Engineer: The target is a YgdI/YgdR family lipoprotein from Periweissella, possibly just one domain of it.

Target sequence: MLKKLLLIPLAATSGLLLAGCGSSTLDGSYKGHLNLIGTRSTETLEFNGHHVTALQNGAKTGETGTYVLNGKQVKLNIDNAHMTFNVTNHGNDLVVTDADGIKALAHGTPYLKIAGQ

Starting binder, an 80-residue minibinder: SSFRTAVLELIAKKVKDKNIDYFISIVERRIANGGGAVEVEEEEGEDETDIEILRIIKVLNLKELRDLLVLLKEKKKALQ

Predicted starting complex, target first:
């Protein structure tokens, strides 16, 4: 009983630690769709290493920044604006939970990972 | 252009000519209040677009409000 109990908890704990702890960065591009004042637009965030760049409607804006990935939360600083995301759907979705100024219009918007990156 | 620039330009484009002074007044009062909330009087004939513009203006910070004011004043000058 005691020997089996010790083995079972350690194996389960090991499984939880291996996958999640290995990722301190995002990789690839995530696209969000916005509809403001009857106008549809997209914003794509490209993650490479600890850096992020932005595209607006598929065109680079020159905006660059950095981010921190902590568990299932991304805190992004781009062009002196802060955004916070929850990572959901097995890492494929970034959902805006907080943002500064005009970026707050994106609250609740899912940024979906672009396939084939 | 950036998301910020694109949205501010969209606001200025969508503000109706007849409402330009109304929106300038709201933005000027927000700036005078350091970017803080101000009481917005109802304007006759407001539609869904005007309401949405007011909601967007509500979230703007002081820098964004100043940038928008420049765009709105340029639009007003062009109407004269």
């Amino acid at each position: 009983m005691l020997k089996k109990l010790l083995l079972i908890p350690l194996a389960a704990t090991s499984g939880l630690l291996l996958a999640g702890c290995g990722s301190s960065t995002l990789d690839g591009s995530y696209k969000g769709h916005l509809n403001l004042i009857g106008t549809r637009s997209t914003e794509t965030l490209e993650f490479n290493g600890h850096h992020v760049t932005a595209l607006q409607n598929g065109a680079k804006t020159g905006e660059t920044g950095t981010y921190v990935l902590n568990g299932k939360q991304v805190k992004l600083n781009i062009d002196n604006a802060h955004m916070t995301f929850n990572v959901t759907n097995h890492g494929n979705d970034l959902v805006v939970t907080d943002a500064d100024g005009i970026k707050a219009l994106a609250h609740g918007t899912p940024y979906l990972k672009i396939a084939g990156q | 252009s950036s998301f910020r620039t694109a949205v501010l330009e969209l606001i200025a484009k969508k503000v109706k000519d007849k409402n330009i002074d109304y929106f300038i007044s709201i933005v000027e009062r927000r700036i005078a209040n350091g970017g803080g909330a101000v009481e917005v009087e109802e304007e006759e004939g407001e539609d869904e677009t005007d309401i949405e513009i007011l909601r967007i203006i509500k979230v703007l910070n002081l820098k964004e409000l100043r940038d928008l004011l420049v765009l709105l004043k340029e639009k007003k000058k062009a109407l004269q």

What is the site like?

Analyst: All structures and outcomes here are computed, and none has experimental confirmation. The target offers two hydrophobic patches: Leu34, Leu36 and Ile37 on a strand and adjoining loop, and helical Ile102 and Leu105. Its acidic Glu63 and Asp79 lie at the edges. The binder approaches with helices 1 and 3, a loop and the start of helix 4.

Engineer: With the starting binder as the reference, what do its mutations p.Arg4Thr, p.Glu48Ala, p.Glu64Gln and p.Arg66Lys do together?

Analyst: The predicted effect is strongly negative. In helix 1, threonine reduces the salt bridge with target Asp79 to a hydrogen bond, and binder Leu8 loses target Ile102. Gln64 keeps the glutamate's contacts, while positions 48 and 66 make no lasting ones. No single mutation can be blamed.

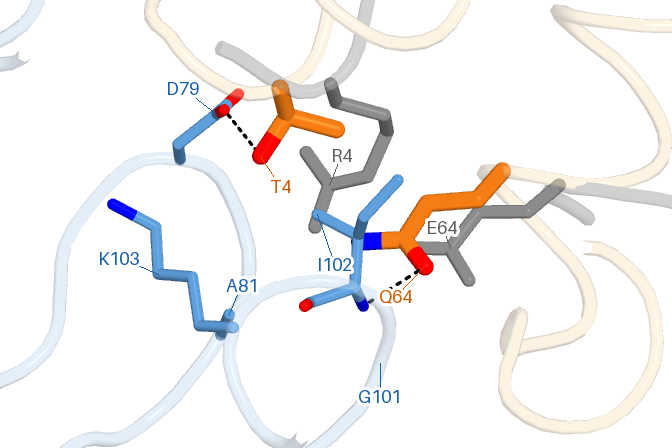
Mutations p.Arg4Thr and p.Glu64Gln near target Asp79 and Ile102, with old side chains gray, new ones orange and target residues blue. These views use one predicted model apiece and draw its polar contacts as dashes; the discussion ignores those that don't recur across predictions.

Engineer: What about p.Arg4Tyr alone?

Analyst: It is predicted to be deleterious. Arginine pairs with target Asp79 and lies against Ile102, whereas uncharged tyrosine only grazes Ile102. The lost pairing may matter in this setting, as may the ring's poor fit.

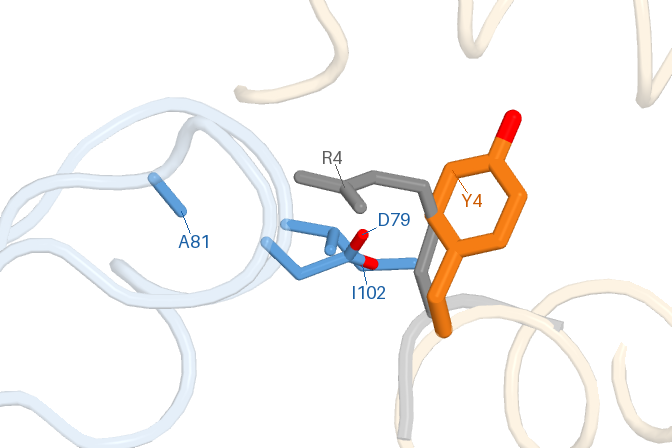
Mutation p.Arg4Tyr beside target Asp79 and Ile102.

Engineer: And p.Ile11Ala, further along helix 1?

Analyst: That is predicted to be neutral, so the reference stays. Both side chains only brush target Ile37, suggesting there is little packing to lose.

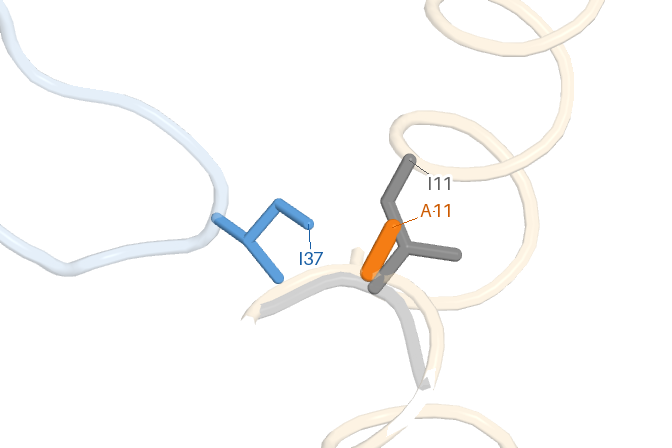
Mutation p.Ile11Ala beside target Ile37.

Engineer: How does p.Phe3Ala fare?

Analyst: It is predicted to bind more weakly. The ring in helix 1 spans target Leu34, Leu36, Gln56, Ile102 and Lys103, but alanine retains only Gln56. A methyl group is probably too small to bridge the hydrophobic patches.

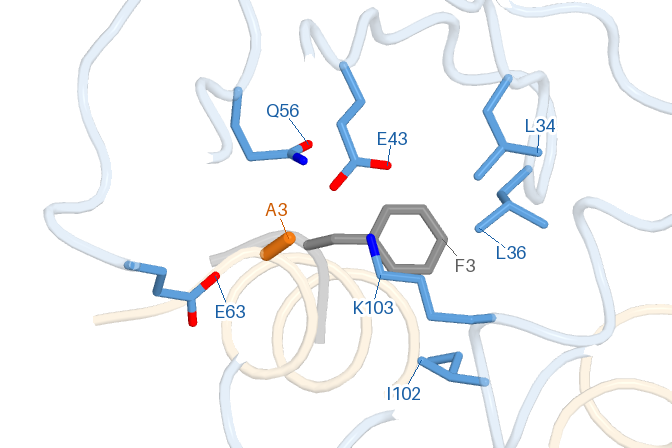
Mutation p.Phe3Ala among target Leu34, Leu36, Gln56, Ile102 and Lys103.

Engineer: What happens with p.Glu52Leu in helix 3?

Analyst: The variant comes out behind in the prediction. Leucine still rests against target Ile37 but cannot make the glutamate's hydrogen bond to its backbone, and binder Leu10 loses target Thr39. That bond likely helps position the target loop.

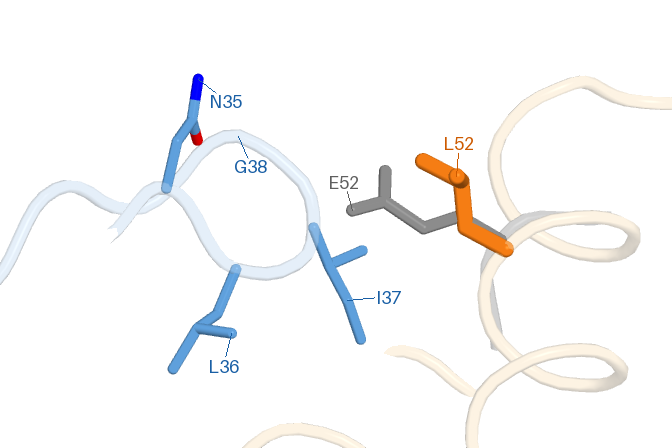
Mutation p.Glu52Leu at the target's Leu36, Ile37 and Gly38.

Engineer: Take p.Val7Ala, p.Leu10Met, p.Leu60Val and p.Glu64Gly together.

Analyst: They are predicted to be strongly deleterious, and the binder cannot be placed reliably. In the reference, Val7, Leu60 and Glu64 surround target Ile102, while Leu10 meets target Ile37 and Thr39. Shrinking so much of this surface plausibly removes its support, but the new contacts are unknown.

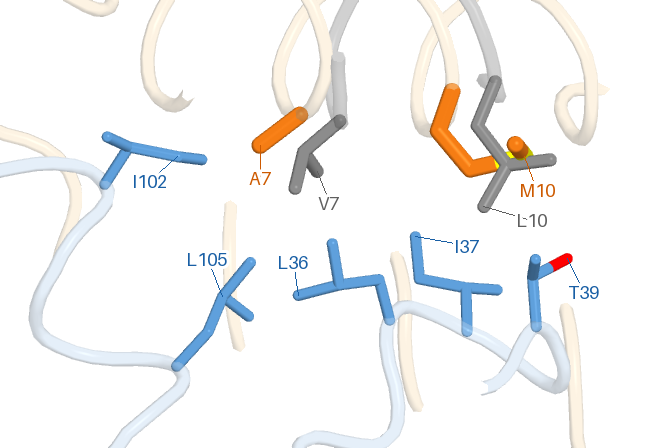
Mutations p.Leu10Met and p.Val7Ala near target Leu36, Ile37, Thr39 and Ile102.

Engineer: What of p.Arg4Thr, p.Leu8Met, p.Asn61Thr and p.Lys73Glu?

Analyst: The predicted effect is negative. Thr4 keeps target Ile102 but loses Asp79, and binder positions 8 and 64 both stop packing against Ile102. Position 61 still skims target Gly101, and 73 stays off the interface. Thinner coverage of Ile102 may contribute.

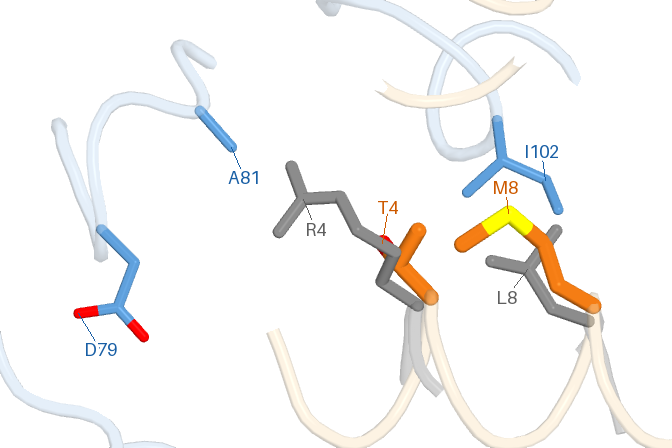
Mutations p.Arg4Thr and p.Leu8Met near target Asp79 and Ile102.

Engineer: How about p.Ala6Met in helix 1?

Analyst: It is predicted to be beneficial and becomes the reference. Alanine has no lasting target contact, while the longer, flexible methionine lightly reaches target Ser41 and Gln56. It probably extends the interface onto the strands.

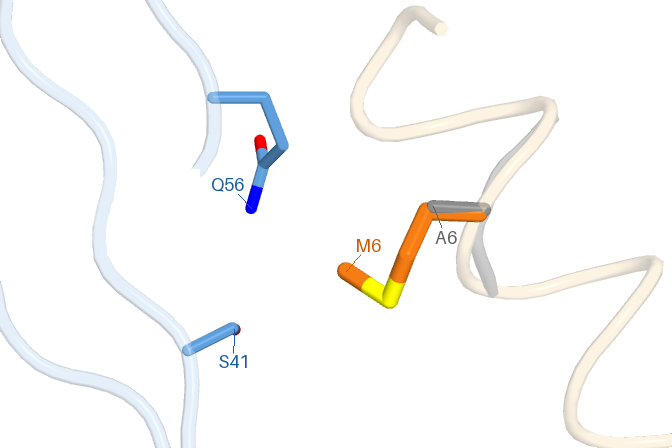
Mutation p.Ala6Met beside target Ser41 and Gln56.

Engineer: On that background, what do p.Arg4Thr, p.Val59Ile, p.Leu60Met and p.Asn61Leu do?

Analyst: This variant comes out ahead in the prediction, and all its mutations enter the reference. Ile59 keeps target Leu105, loop residue Met60 keeps target Ile102, and Leu61 settles against target Gly101, which asparagine only skimmed. Binder Val7 gains target Leu105, while binder Phe3 loses target Gln56. Thr4 merely grazes Ile102, so the Asp79 salt bridge is dispensable here. Better nonpolar packing may compensate, though the credit belongs to the set.

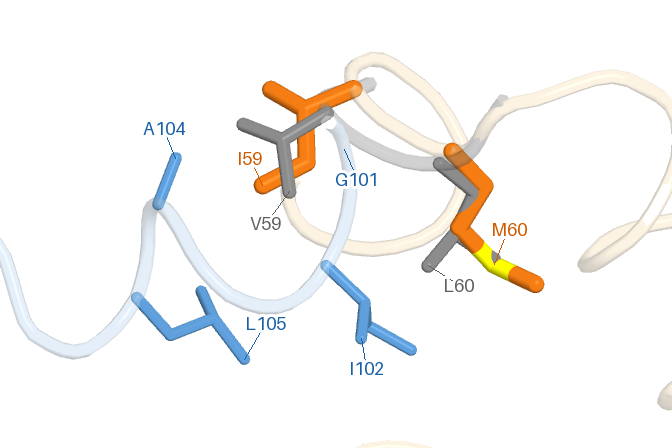
Mutations p.Val59Ile and p.Leu60Met near target Gly101, Ile102 and Leu105.

Engineer: What about p.Leu10Ser, p.Glu52Phe, p.Ile59Tyr and p.Lys63Arg?

Analyst: They come out far behind in the prediction, with no trustworthy binding arrangement. Small, polar serine replaces a leucine covering target Leu36, Ile37 and Thr39, and phenylalanine cannot supply the hydrogen bond to Ile37. Tyrosine might crowd target Leu105, while Lys63 had only grazed target Asp79. These explanations rest on the old contacts alone.

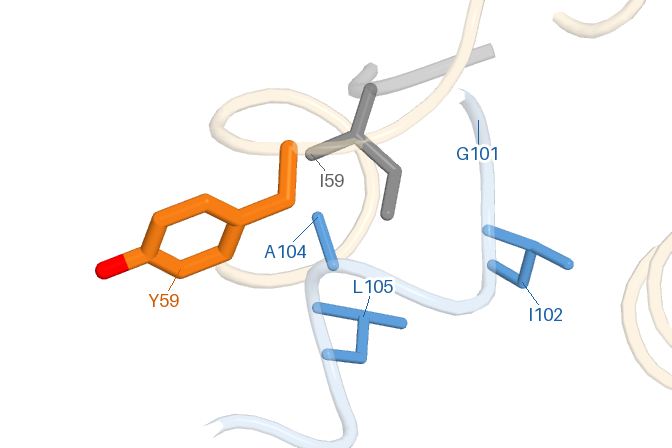
Mutation p.Ile59Tyr near target Ile102, Ala104 and Leu105.

Engineer: And p.Leu10Ala, p.Lys14Leu, p.Ile53Phe and p.Ile56Leu?

Analyst: That combination is predicted to bind more weakly. Ala10 retains only target Ile37, Leu14 hardly reaches it, and Phe53 leaves it, although Leu56 preserves its contacts. Helix 1 appears to shift: Val7 gains target Leu36 and Thr39, while Phe3 trades target Ile102 and Lys103 for Ser41. A looser enclosure of Ile37 is one plausible cause.

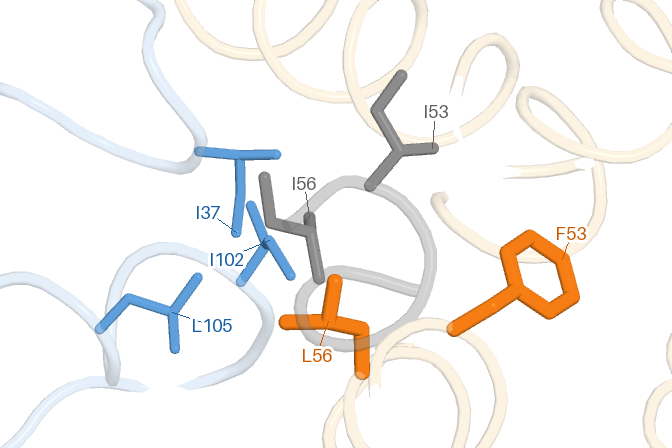
Mutations p.Ile56Leu and p.Ile53Phe near target Ile37 and Leu105.

Engineer: What does p.Lys14Val do by itself?

Analyst: Its predicted effect is negative. Valine still meets target Ile37, but binder Ile53 loses that residue and binder Met6 loses target Gln56. Lysine's long carbon chain may fit better than a branched side chain, which also suits a helix less well.

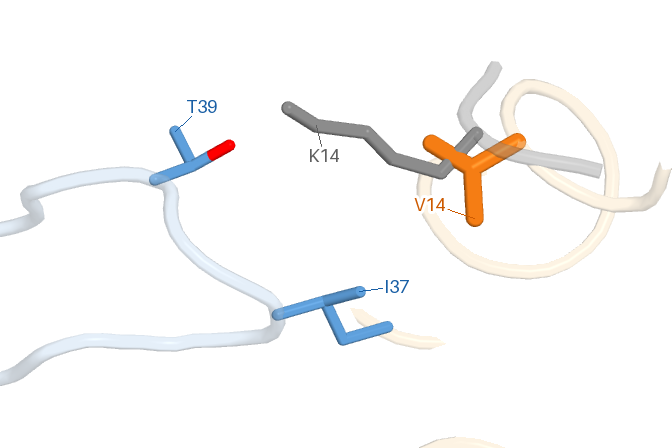
Mutation p.Lys14Val beside target Ile37 and Thr39.

Engineer: Consider p.Ser1Asp, p.Lys14Ala, p.Ile59Gln and p.Leu61Phe.

Analyst: The variant is predicted to bind much more weakly. Ala14 only brushes target Ile37, and polar Gln59 sits loosely by target Leu105. Asp1 drifts toward target Asp79 and Lys103, and Phe61 adds target Asp100. Binder Ser2, Leu8 and Leu10 also shed contacts, so both hydrophobic patches seem less well covered.

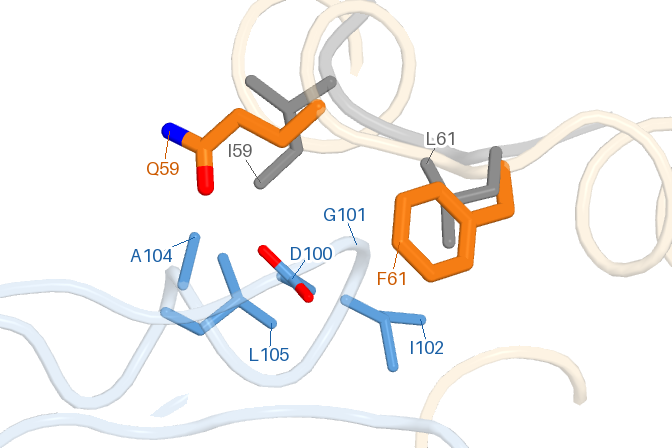
Mutations p.Ile59Gln and p.Leu61Phe near target Asp100, Gly101 and Leu105.

Engineer: How do p.Leu8Val, p.Leu10Pro, p.Glu52Asp and p.Ile56Phe compare?

Analyst: They are predicted to be strongly deleterious. Val8 loses target Ile102, Pro10 keeps only target Thr39, and the shorter Asp52 misses the backbone hydrogen bond to target Ile37. Proline may also distort helix 1. Phe56 reaches further, adding target Leu36 and Ile102, but binder Phe3 loses target Leu34 and Ile102.

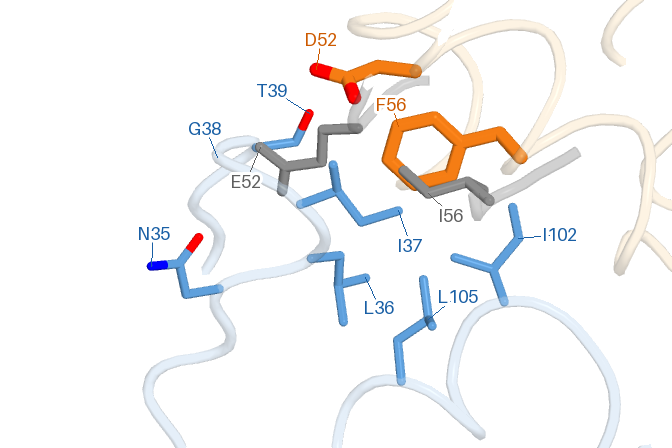
Mutations p.Ile56Phe and p.Glu52Asp near target Leu36, Ile37, Ile102 and Leu105.

Engineer: What about p.Thr49Glu in helix 3?

Analyst: The predicted effect is neutral, and it is not carried forward. Glutamate lies against target Ile37, which threonine only skims, but the closer contact brings no evident gain.

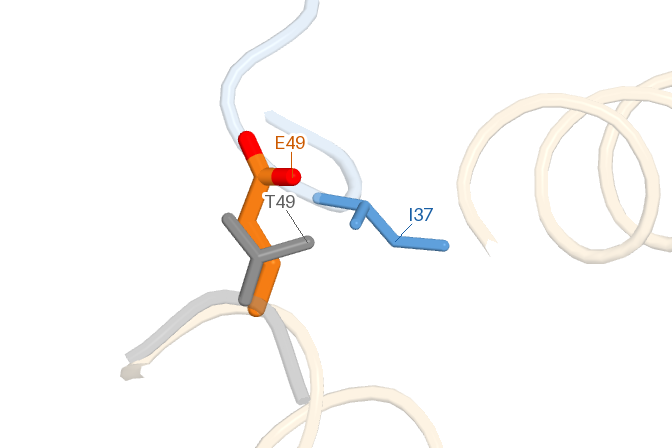
Mutation p.Thr49Glu beside target Ile37.

Engineer: And p.Ser2Glu, p.Leu10Ile, p.Glu52Asp and p.Glu64Leu?

Analyst: This set falls far behind in the prediction. Ile10 preserves the leucine's contacts, but Asp52 and Leu64 lose the hydrogen bonds to the backbones of target Ile37 and Ile102. Glu2 gains a backbone hydrogen bond with target Glu63 while bringing like charges together. Repulsion and the missing bonds could both contribute.

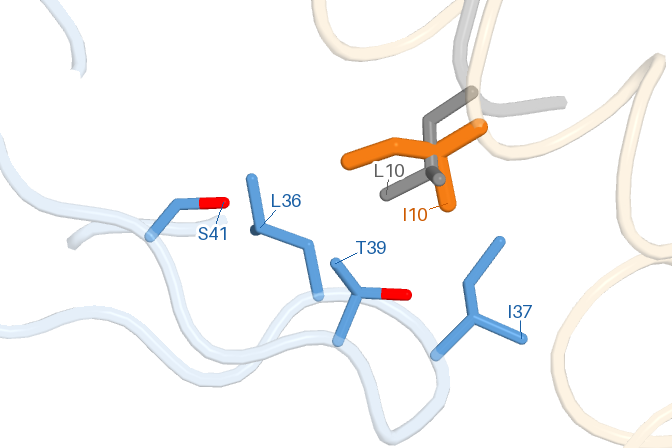
Mutation p.Leu10Ile near target Leu36, Ile37 and Thr39.

Engineer: What happens with p.Lys14Arg, p.Met60Phe, p.Leu61Phe and p.Glu64Gln?

Analyst: The predicted effect is strongly negative. Arg14 keeps target Ile37 and Phe60 keeps target Ile102, but Phe61 and Gln64 lose contact with the target, despite new hydrogen bonds at binder Ser2. Glutamine kept its contacts earlier, so the neighboring rings may be displacing the start of helix 4.

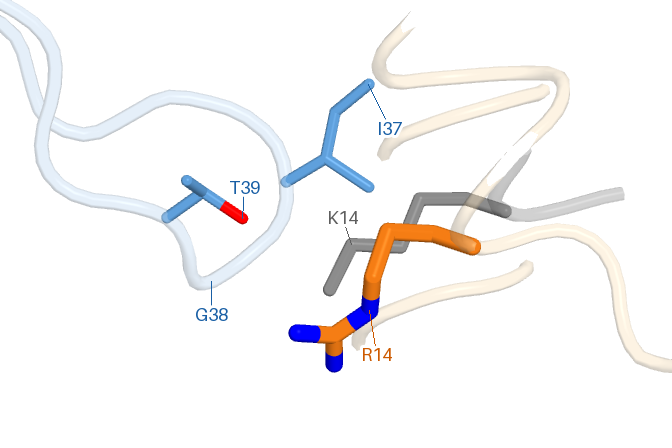
Mutation p.Lys14Arg beside target Ile37, Gly38 and Thr39.

Engineer: What about p.Phe3Tyr, p.Thr4Tyr, p.Met60Trp and p.Leu61Arg?

Analyst: They are predicted to bind far more weakly. Tyr3 keeps most of the phenylalanine's contacts, Tyr4 leans on target Ile102, and Trp60 and Arg61 add hydrogen bonds to the backbones of target Gly101 and Asn80. However, binder Met6 loses target Ser41 and Gln56, and binder Leu8 loses Ile102. Crowding is possible, but the contacts do not explain so large a drop.

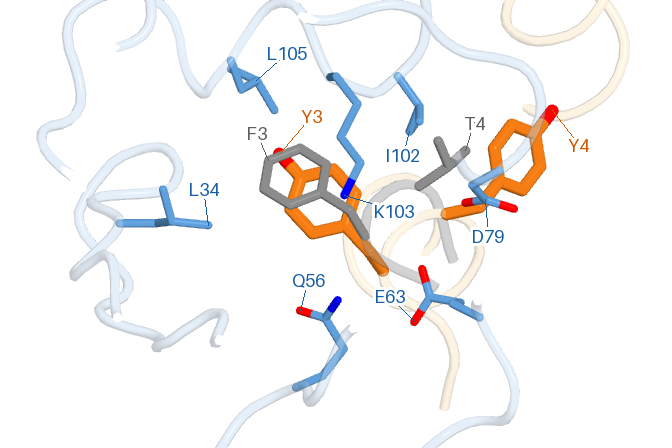
Mutations p.Phe3Tyr and p.Thr4Tyr near target Leu34, Gln56, Ile102 and Lys103.

Engineer: Which design is best overall?

Analyst: The one carrying p.Ala6Met together with p.Arg4Thr, p.Val59Ile, p.Leu60Met and p.Asn61Leu. It has a confidently modelled interface and is predicted to bind more tightly than the start.

Its sequence: SSFTTMVLELIAKKVKDKNIDYFISIVERRIANGGGAVEVEEEEGEDETDIEILRIIKIMLLKELRDLLVLLKEKKKALQ

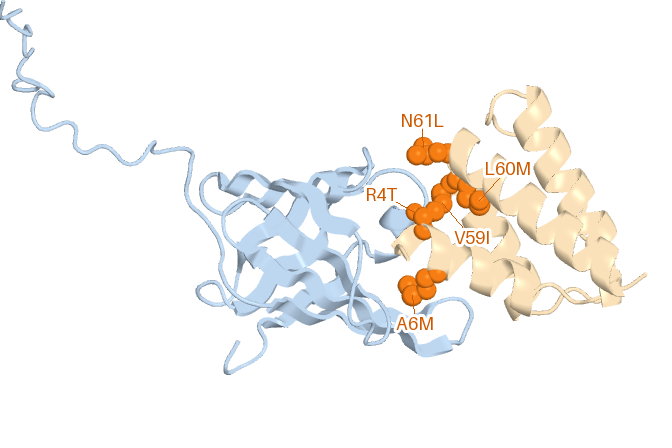
The final complex, with the target pale blue, the binder pale orange and side chains that differ from the start as orange spheres.

Engineer: So what does this target want from a binder?

Analyst: The predictions favor nonpolar coverage of both patches, edged by hydrogen bonds to the target backbone. Single mutations support a large hydrophobic residue at binder position 3, methionine at 6 reaching the strands, lysine over valine at 14, and glutamate at 52 bonding to target Ile37. Positions 11 and 49 tolerate the changes tried.

Combined variants give less certain support to aliphatic side chains at binder positions 10 and 56 around target Ile37, and at 7, 8 and 59 to 61 along target Gly101, Ile102 and Leu105, with Glu64 bonding to the Ile102 backbone. The salt bridge to target Asp79 is optional in that setting, though tyrosine at binder position 4 fares poorly.

The predictions argue against shrinking the central hydrophobic residues or replacing Glu52. More tentatively, they disfavor proline in helix 1, aromatic rings at binder positions 59 to 61, and an acidic side chain beside target Glu63.